# Designing a minibinder for a bacterial SCP2 domain-containing protein

The target is a bacterial SCP2 domain-containing protein.

Target sequence: MSVALLGSAFIFSGTVAVQAAEAPAAEAAGGKPVLMSEAWGKLACDAWNADPVLTDKLVESGWANNDGGRGFKIMQIYRTDCKDSPRVEMRVSRKEGKAMCVYGGKVETAKLDLGKDYVMHATTTRWVEMGRGEYGPMKAMMFGRLEFDGPMFEAMGNMGPFENFLLLAGKVPSDSTSCPKAAEGAAAATSK

Starting binder sequence: NLARQRRIILRTYRETKAVLVEIDEAGIDDPDILEEAFNAVEFMPDLFDAYFEVARRERRRRR

Here is the predicted structure of the unmutated complex.
Amino acid sequence: MSVALLGSAFIFSGTVAVQAAEAPAAEAAGGKPVLMSEAWGKLACDAWNADPVLTDKLVESGWANNDGGRGFKIMQIYRTDCKDSPRVEMRVSRKEGKAMCVYGGKVETAKLDLGKDYVMHATTTRWVEMGRGEYGPMKAMMFGRLEFDGPMFEAMGNMGPFENFLLLAGKVPSDSTSCPKAAEGAAAATSK
Amino acid sequence: NLARQRRIILRTYRETKAVLVEIDEAGIDDPDILEEAFNAVEFMPDLFDAYFEVARRERRRRR
């Protein structure tokens, strides 16, 4: 008689192997993004698009036209005191007569054209100060609190939008107490 | 001569910044030195504005 058939082993397997709850990456579900992380970059891109000083003035001045025919300009941004952190990348494209952010997140561009593109960095403390509007871009640059590589005269011709870009560090709620990690963008983009 | 003006302005910017960074890093709090530092920061926008005014006039004549 073949009565020794028992599904006991199935019980242990089925009940213990609860799939990871649909809790999307815990950082995305519960927390503010880390300042200058890939997740922050995505939200900063949204905040750029909500700011008419950025979207209107940068077309009006011709800033958005200096893209080398690529269709976009690139900004890479980082916190200088976060030595092992990846940069965050934002791309701005002219769309329907506006300078729209079309990408914010992981760095995807290995080589920039510094006649068109920008690399910007400051320590965490200085990013927080600029994000609060404690001083504008000219003072920040002249005192070495903000450093950038890129077309200097283009930037100087757009100081109003430049100030509003720096204010994004304060408009996007973020965690400035820790440094960005490479896995943050991956966690935010957890695949299904 | 827009090219020469650009070079002079960039040199002035870099040299002034080097001094201001040194003052800030040294923690100098002498009020007369700090006043000169603020005046230097305010002067730089005037130099760039002068360049842009000349550049606008040149565009009207040549382009």
């Amino acid at each position: 008689m073949s009565v020794a058939l028992l599904g006991s082993a199935f019980i242990f397997s089925g009940t213990v192997a609860v799939q990871a709850a649909e809790a999307p990456a815990a950082e995305a579900a519960g927390g503010k993004p880390v300042l200058m992380s890939e997740a922050w970059g995505k939200l900063a891109c949204d905040a750029w698009n909500a700011d008419p000083v950025l979207t209107d003035k940068l077309v009006e001045s011709g800033w958005a036209n200096n893209d080398g025919g690529r269709g976009f300009k690139i900004m890479q941004i980082y916190r200088t005191d976060c030595k092992d952190s990846p940069r965050v990348e934002m791309r701005v494209s002219r769309k329907e007569g506006k300078a729209m952010c079309v990408y914010g997140g992981k760095v995807e561009t290995a080589k920039l054209d510094l006649g068109k593109d920008y690399v910007m960095h400051a320590t965490t403390t200085r990013w927080v100060e600029m994000g609060r509007g404690e001083y504008g871009p000219m003072k920040a640059m002249m005192f070495g609190r903000l450093e950038f590589d890129g077309p200097m005269f283009e930037a100087m011709g757009n100081m109003g939008p430049f100030e509003n870009f720096l204010l994004l560090a304060g408009k996007v709620p973020s965690d400035s107490t820790s440094c960005p990690k490479a896995a943050e963008g991956a966690a935010a983009a957890t695949s299904k | 001569n827009l090219a020469r003006q650009r070079r002079i302005i960039l040199r002035t910017y870099r040299e002034t910044k080097a001094v201001l960074v040194e003052i800030d890093e040294a923690g100098i709090d002498d009020p007369d030195i700090l006043e000169e530092a603020f005046n230097a920061v305010e002067f730089m926008p005037d130099l760039f504005d002068a360049y842009f005014e000349v550049a606008r006039r040149e565009r009207r004549r040549r382009r």

Every structure and binding outcome here is computed rather than measured.

## The nonpolar face and its edges

Trial 1. What does p.Ala37Gly + p.Phe48Ser do to the starting binder, our first baseline? Ala37 grazes target Phe143, while Phe48 rests against target Met138, Phe153 and Met156.

Prediction: The pair is very harmful. No reliable bound arrangement emerges. Serine probably leaves a hydrophobic gap, and glycine may loosen binder helix 2.

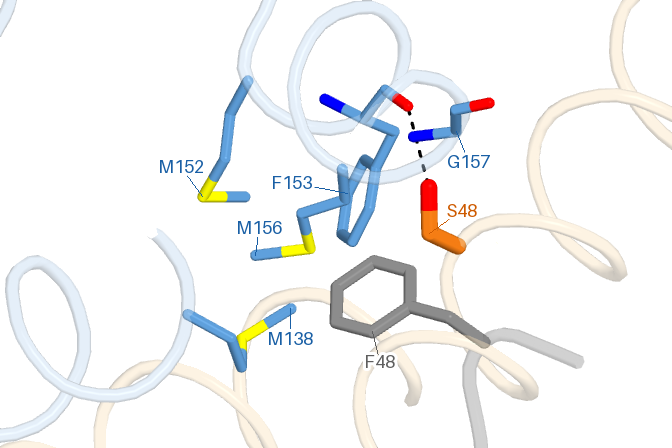
The p.Phe48Ser site, with the old side chain gray, the new one orange and target residues, including Met138, Phe153 and Met156, blue. These views use one predicted model apiece and draw its polar contacts as dashes; the text counts only contacts that most of the models share.

Trial 2. How about p.Arg6Lys + p.Lys17Leu + p.Phe38Arg? Arg6 touches target Phe153, and Phe38 target Phe143. Lys17 lies along target Met141 and Met142 and forms a salt bridge with Glu147.

Prediction: This variant underperforms badly in silico and cannot be placed with confidence. Leucine cannot form that salt bridge, which is one plausible cause.

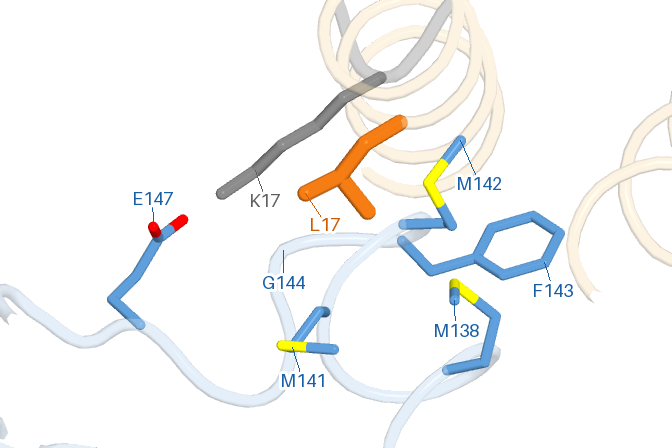
The p.Lys17Leu change, overlaid on the baseline pose, near target Met141, Met142 and Glu147.

Trial 3. What follows from p.Ile9Val + p.Phe38Asp + p.Phe52Leu? Ile9 meets target Phe153, Phe38 meets target Phe143, and Phe52 spans target Phe153, Met156 and Gly157.

Prediction: The set is helpful and becomes the baseline. Val9 and Leu52 still touch target Phe153, Asp38 brushes target Lys139, and binder Tyr13 gains target Met156. Smaller nonpolar side chains may let the helices settle better, though no change can be credited alone.

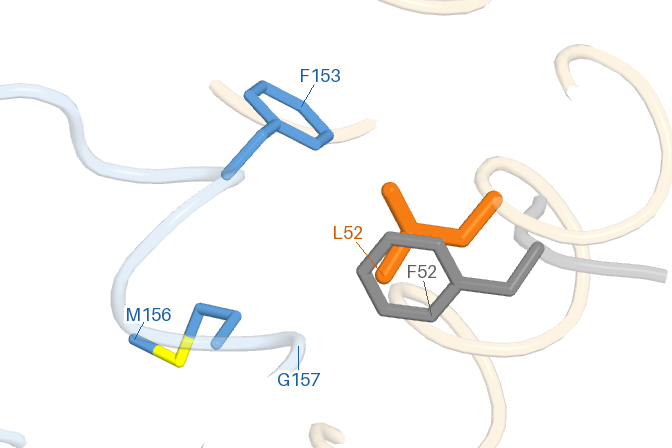
The p.Phe52Leu change beside target Phe153, Met156 and Gly157.

Trial 4. Where does p.Val9Ala + p.Ala37Gly + p.Asp38Tyr lead? Val9 contacts target Phe153, while Ala37 and Asp38 only skim target Phe143 and Lys139, respectively.

Prediction: The combination is strongly harmful. Ala9 keeps its partner, and Tyr38 lies against target Phe143 and hydrogen-bonds to Lys139, but Gly37 has no lasting contact. These contacts hardly explain the drop; glycine may destabilize helix 2.

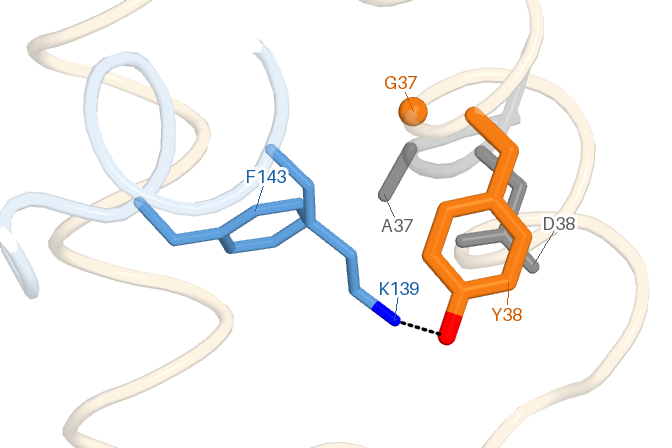
The p.Asp38Tyr + p.Ala37Gly changes with target Lys139 and Phe143.

Trial 5. What would you expect of p.Tyr13Ile + p.Val41Tyr + p.Leu52Phe? Tyr13 covers target Met142, Met152 and Met156. Val41 sits among target Met138, Lys139, Met142 and Phe143, and Leu52 touches target Phe153.

Prediction: It underperforms by a wide margin in silico. Tyr41 keeps the same neighbours and Phe52 adds target Met156, but Ile13 disengages, and binder Arg6, Val9 and Thr16 lose contacts. Removing the ring at 13 while adding bulk at 41 may shift helix 1 away.

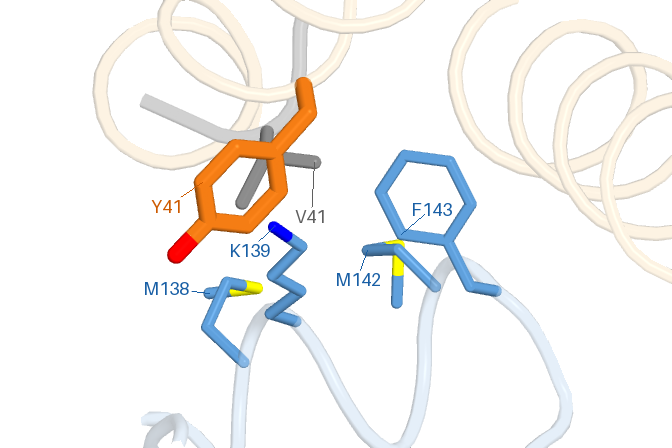
The p.Val41Tyr change among target Met138, Lys139, Met142 and Phe143.

## The salt bridges of helix 1

Trial 6. How does p.Ile8Glu + p.Lys17Arg compare? Ile8 has no steady partner, while Lys17 touches target Met141 and Met142 and pairs with Glu147.

Prediction: The variant outperforms the baseline in silico and replaces it. Arg17 keeps the salt bridge and the contact with target Met142, and hydrogen-bonds to the backbone of target Met141. Its guanidinium group, able to serve several acceptors, is the likely reason, although Glu8 could contribute without touching the target.

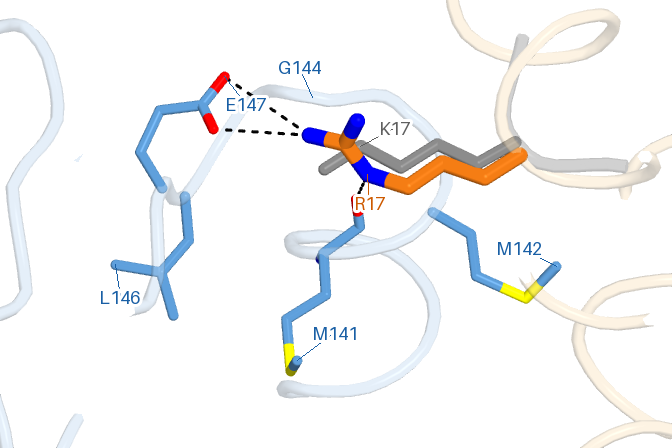
The p.Lys17Arg change beside target Met141, Met142 and Glu147.

Trial 7. What happens with p.Leu10Ala + p.Asp24Tyr + p.Phe48Pro? Leu10 touches target Phe153. Asp24 pairs with target Arg126 and Arg145 and touches Phe143, while Phe48 now meets target Met152, Phe153 and Met156.

Prediction: The effect is severely harmful, leaving no dependable model of the complex. Proline probably disrupts helix 2, tyrosine lacks the charge the target arginines attract, and alanine offers less nonpolar surface.

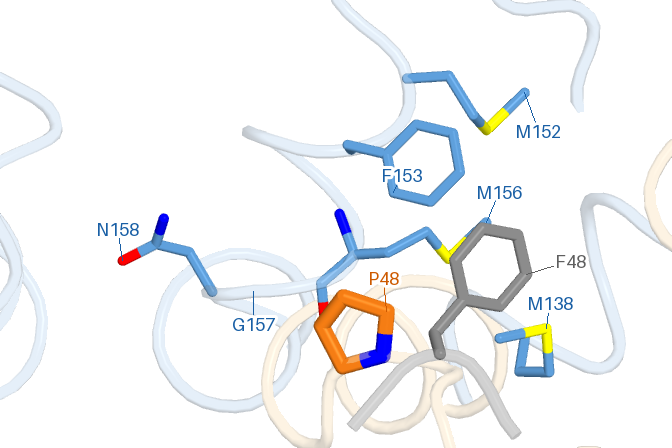
The p.Phe48Pro change, overlaid on the baseline pose, near target Met152, Phe153 and Met156.

## Around the target's methionines

Trial 8. And p.Arg6Met + p.Asp49Trp? Arg6 leans on target Phe153, and Asp49 only just reaches target Met156.

Prediction: This pair underperforms in silico. Met6 retains target Phe153 and Trp49 meets target Gly157, so the contacts give no clear reason. A large hydrophobic ring may be poorly suited to this rim position.

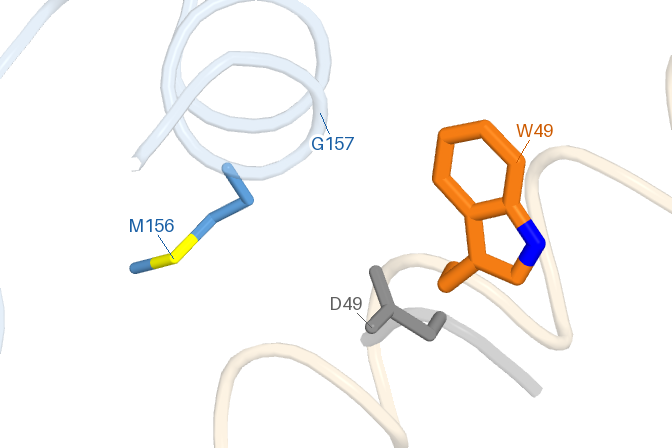
The p.Asp49Trp change next to target Met156 and Gly157.

Trial 9. What comes of p.Arg17Leu + p.Phe48Asp? Arg17 engages target Met141, Met142 and Glu147, and Phe48 lies against target Met152, Phe153 and Met156.

Prediction: Together they are very harmful, and no trustworthy binding mode is found. The likely trouble is a double mismatch: a nonpolar side chain facing an acid, and an acid facing a nonpolar patch.

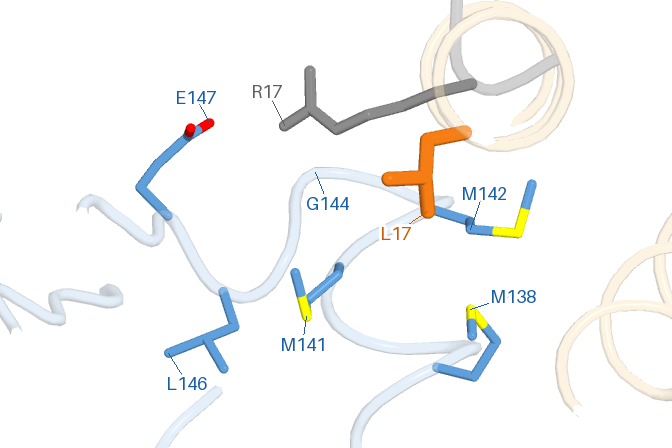
The p.Arg17Leu change, overlaid on the baseline pose, near target Met141, Met142 and Glu147.

Trial 10. How does the binder respond to p.Asn1Gly + p.Arg6Lys + p.Met44Ile? Asn1, in the terminal loop, has no steady partner. Arg6 touches target Phe153, and Met44 target Met138 and Met142.

Prediction: The set is harmless but brings no gain, so the baseline stays. Lys6 and Ile44 keep the same partners, presumably because each resembles the residue it replaces.

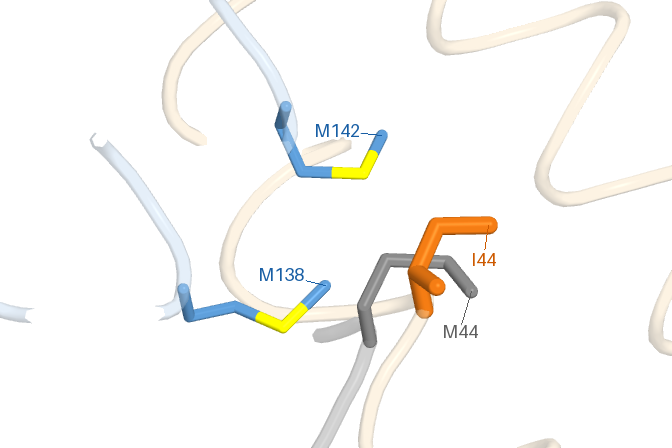
The p.Met44Ile change with target Met138 and Met142.

Trial 11. What about p.Gln5Phe + p.Arg14Asn + p.Pro45Ala? Of the old residues, only Pro45 steadily touches the target, at Met138.

Prediction: These changes are helpful, and all are carried forward. Ala45 keeps target Met138, while Phe5 and Asn14 stay unengaged. Binder Phe48 gains target Met138 as binder Met44 loses it, and Leu52 gains target Met156. Removing a mid-helix proline plausibly steadies helix 2, though that change is not tested alone.

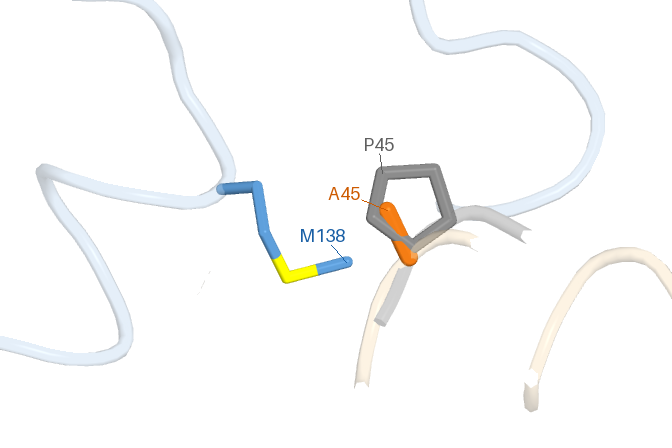
The p.Pro45Ala change against target Met138.

Trial 12. How does p.Val41Tyr + p.Phe48Val + p.Leu52Thr fare? Val41 contacts target Met138, Lys139, Met142 and Phe143. Phe48 spans target Met138, Met152, Phe153 and Met156, sharing the last two with Leu52.

Prediction: It underperforms in silico. Tyr41 keeps its neighbours, but Val48 loses target Met152 and Phe153, and Thr52 merely grazes target Met156 and Gly157. New contacts from binder Leu10 and Tyr13 apparently cannot offset the thinner packing.

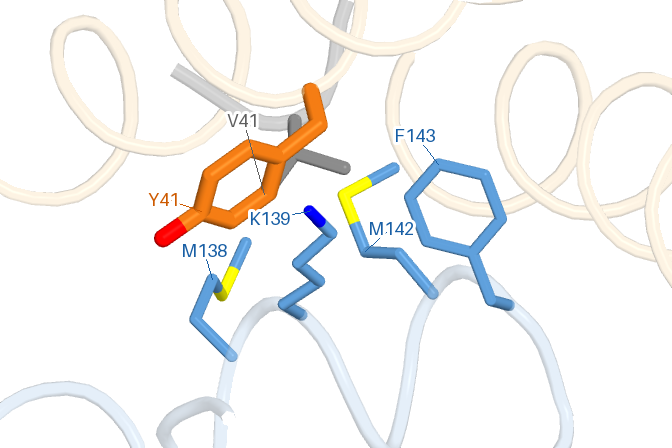
The p.Val41Tyr change facing target Met138, Lys139, Met142 and Phe143.

Trial 13. What is the effect of p.Tyr13Phe + p.Leu20Phe + p.Phe48Tyr? Tyr13 touches target Met142 and Met152, and Leu20 target Met142 and Phe143. Phe48 still spans target Met138, Met152, Phe153 and Met156.

Prediction: The trio is strongly harmful. Phe13 broadens its contacts and Phe20 keeps the old ones. Tyr48 hydrogen-bonds to the backbone of target Phe153 but leaves target Met138 and Met152. Its hydroxyl may draw the ring out of place, although crowding at 20 or losing the hydroxyl at 13 could also matter.

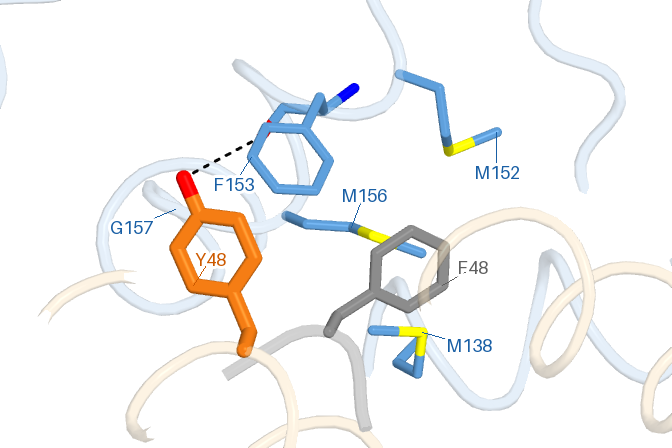
The p.Phe48Tyr change among target Met138, Met152, Phe153, Met156 and Gly157.

## The rim around target Phe143

Trial 14. What does p.Val9Ile + p.Asp32Glu + p.Asp38Tyr bring? Val9 touches target Phe153, Asp32 has no steady partner, and Asp38 now forms a salt bridge with target Lys139.

Prediction: The result is level with the baseline, which is retained. Ile9 keeps its contact and Glu32 remains free. Tyr38 rests on target Lys139 and Phe143, perhaps compensating for the lost salt bridge.

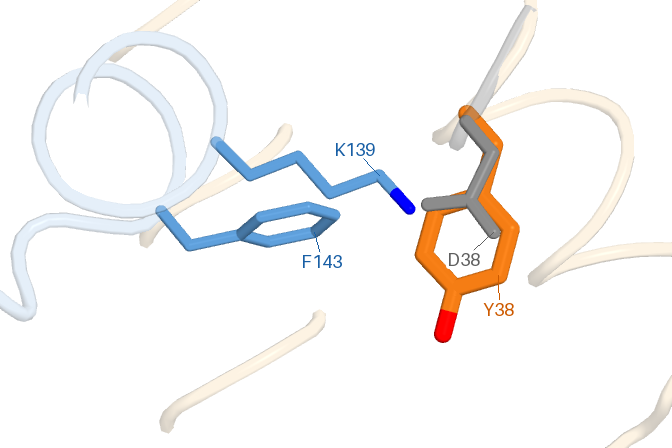
The p.Asp38Tyr change beside target Lys139 and Phe143.

Trial 15. What would you guess for p.Arg6Ser + p.Asp24Glu + p.Asp38Leu? Arg6 touches target Phe153, Asp24 pairs with target Arg126 and Arg145 beside Phe143, and Asp38 pairs with target Lys139.

Prediction: The changes are harmless, with no advantage, and are not kept. Ser6 still touches target Phe153, Glu24 preserves the salt bridges, and Leu38 lies against target Lys139 and Phe143. At position 24, charge seems to matter more than length.

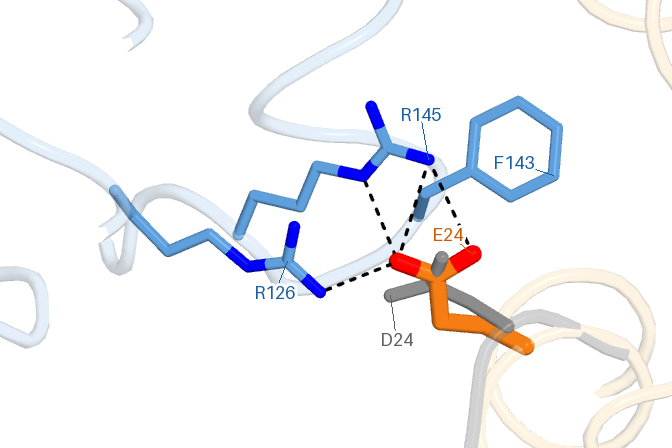
The p.Asp24Glu change with target Arg126, Phe143 and Arg145.

## What the target's surface favors

The best design comes from trial 11, includes the changes from trials 3 and 6, and far outperforms the start in silico.

Final binder sequence: NLARFRREVLRTYNETRAVLVEIDEAGIDDPDILEEADNAVEFMADLFDAYLEVARRERRRRR

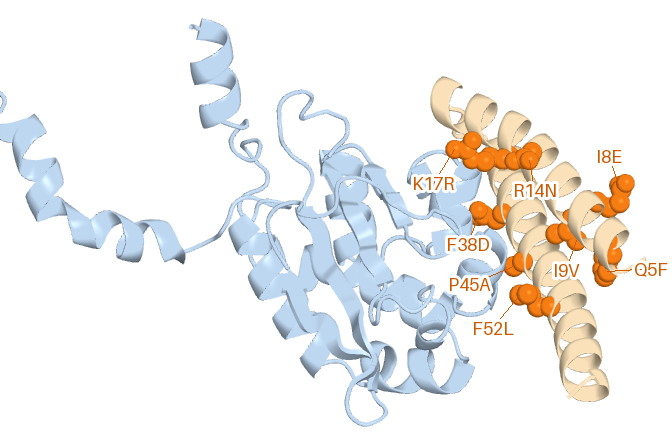
The whole final complex, with the target pale blue, the binder pale orange and side chains that differ from the start as orange spheres.

The predictions favor a nonpolar binder face covering target Met138, Met142, Phe143, Met152, Phe153 and Met156. Binder Tyr13, Leu20, Val41 and Phe48 carry that face, supported by Val9, Leu10 and Leu52. Every variant replacing Phe48 underperforms, though always alongside other changes.

At the edge, the predictions favor arginine at binder position 17, for target Glu147 and the Met141 backbone, and an acid at 24, for target Arg126 and Arg145. Helix-friendly alanine appears to suit binder positions 37 and 45, while 6 and 38 accept varied side chains and 44 tolerates isoleucine.

Because the changes come in groups, individual warnings are inferences. The predictions argue against glycine or proline within helix 2, tyrosine at 41, tryptophan at 49, removing the charge at 17 or 24, and giving up the phenylalanine at 48.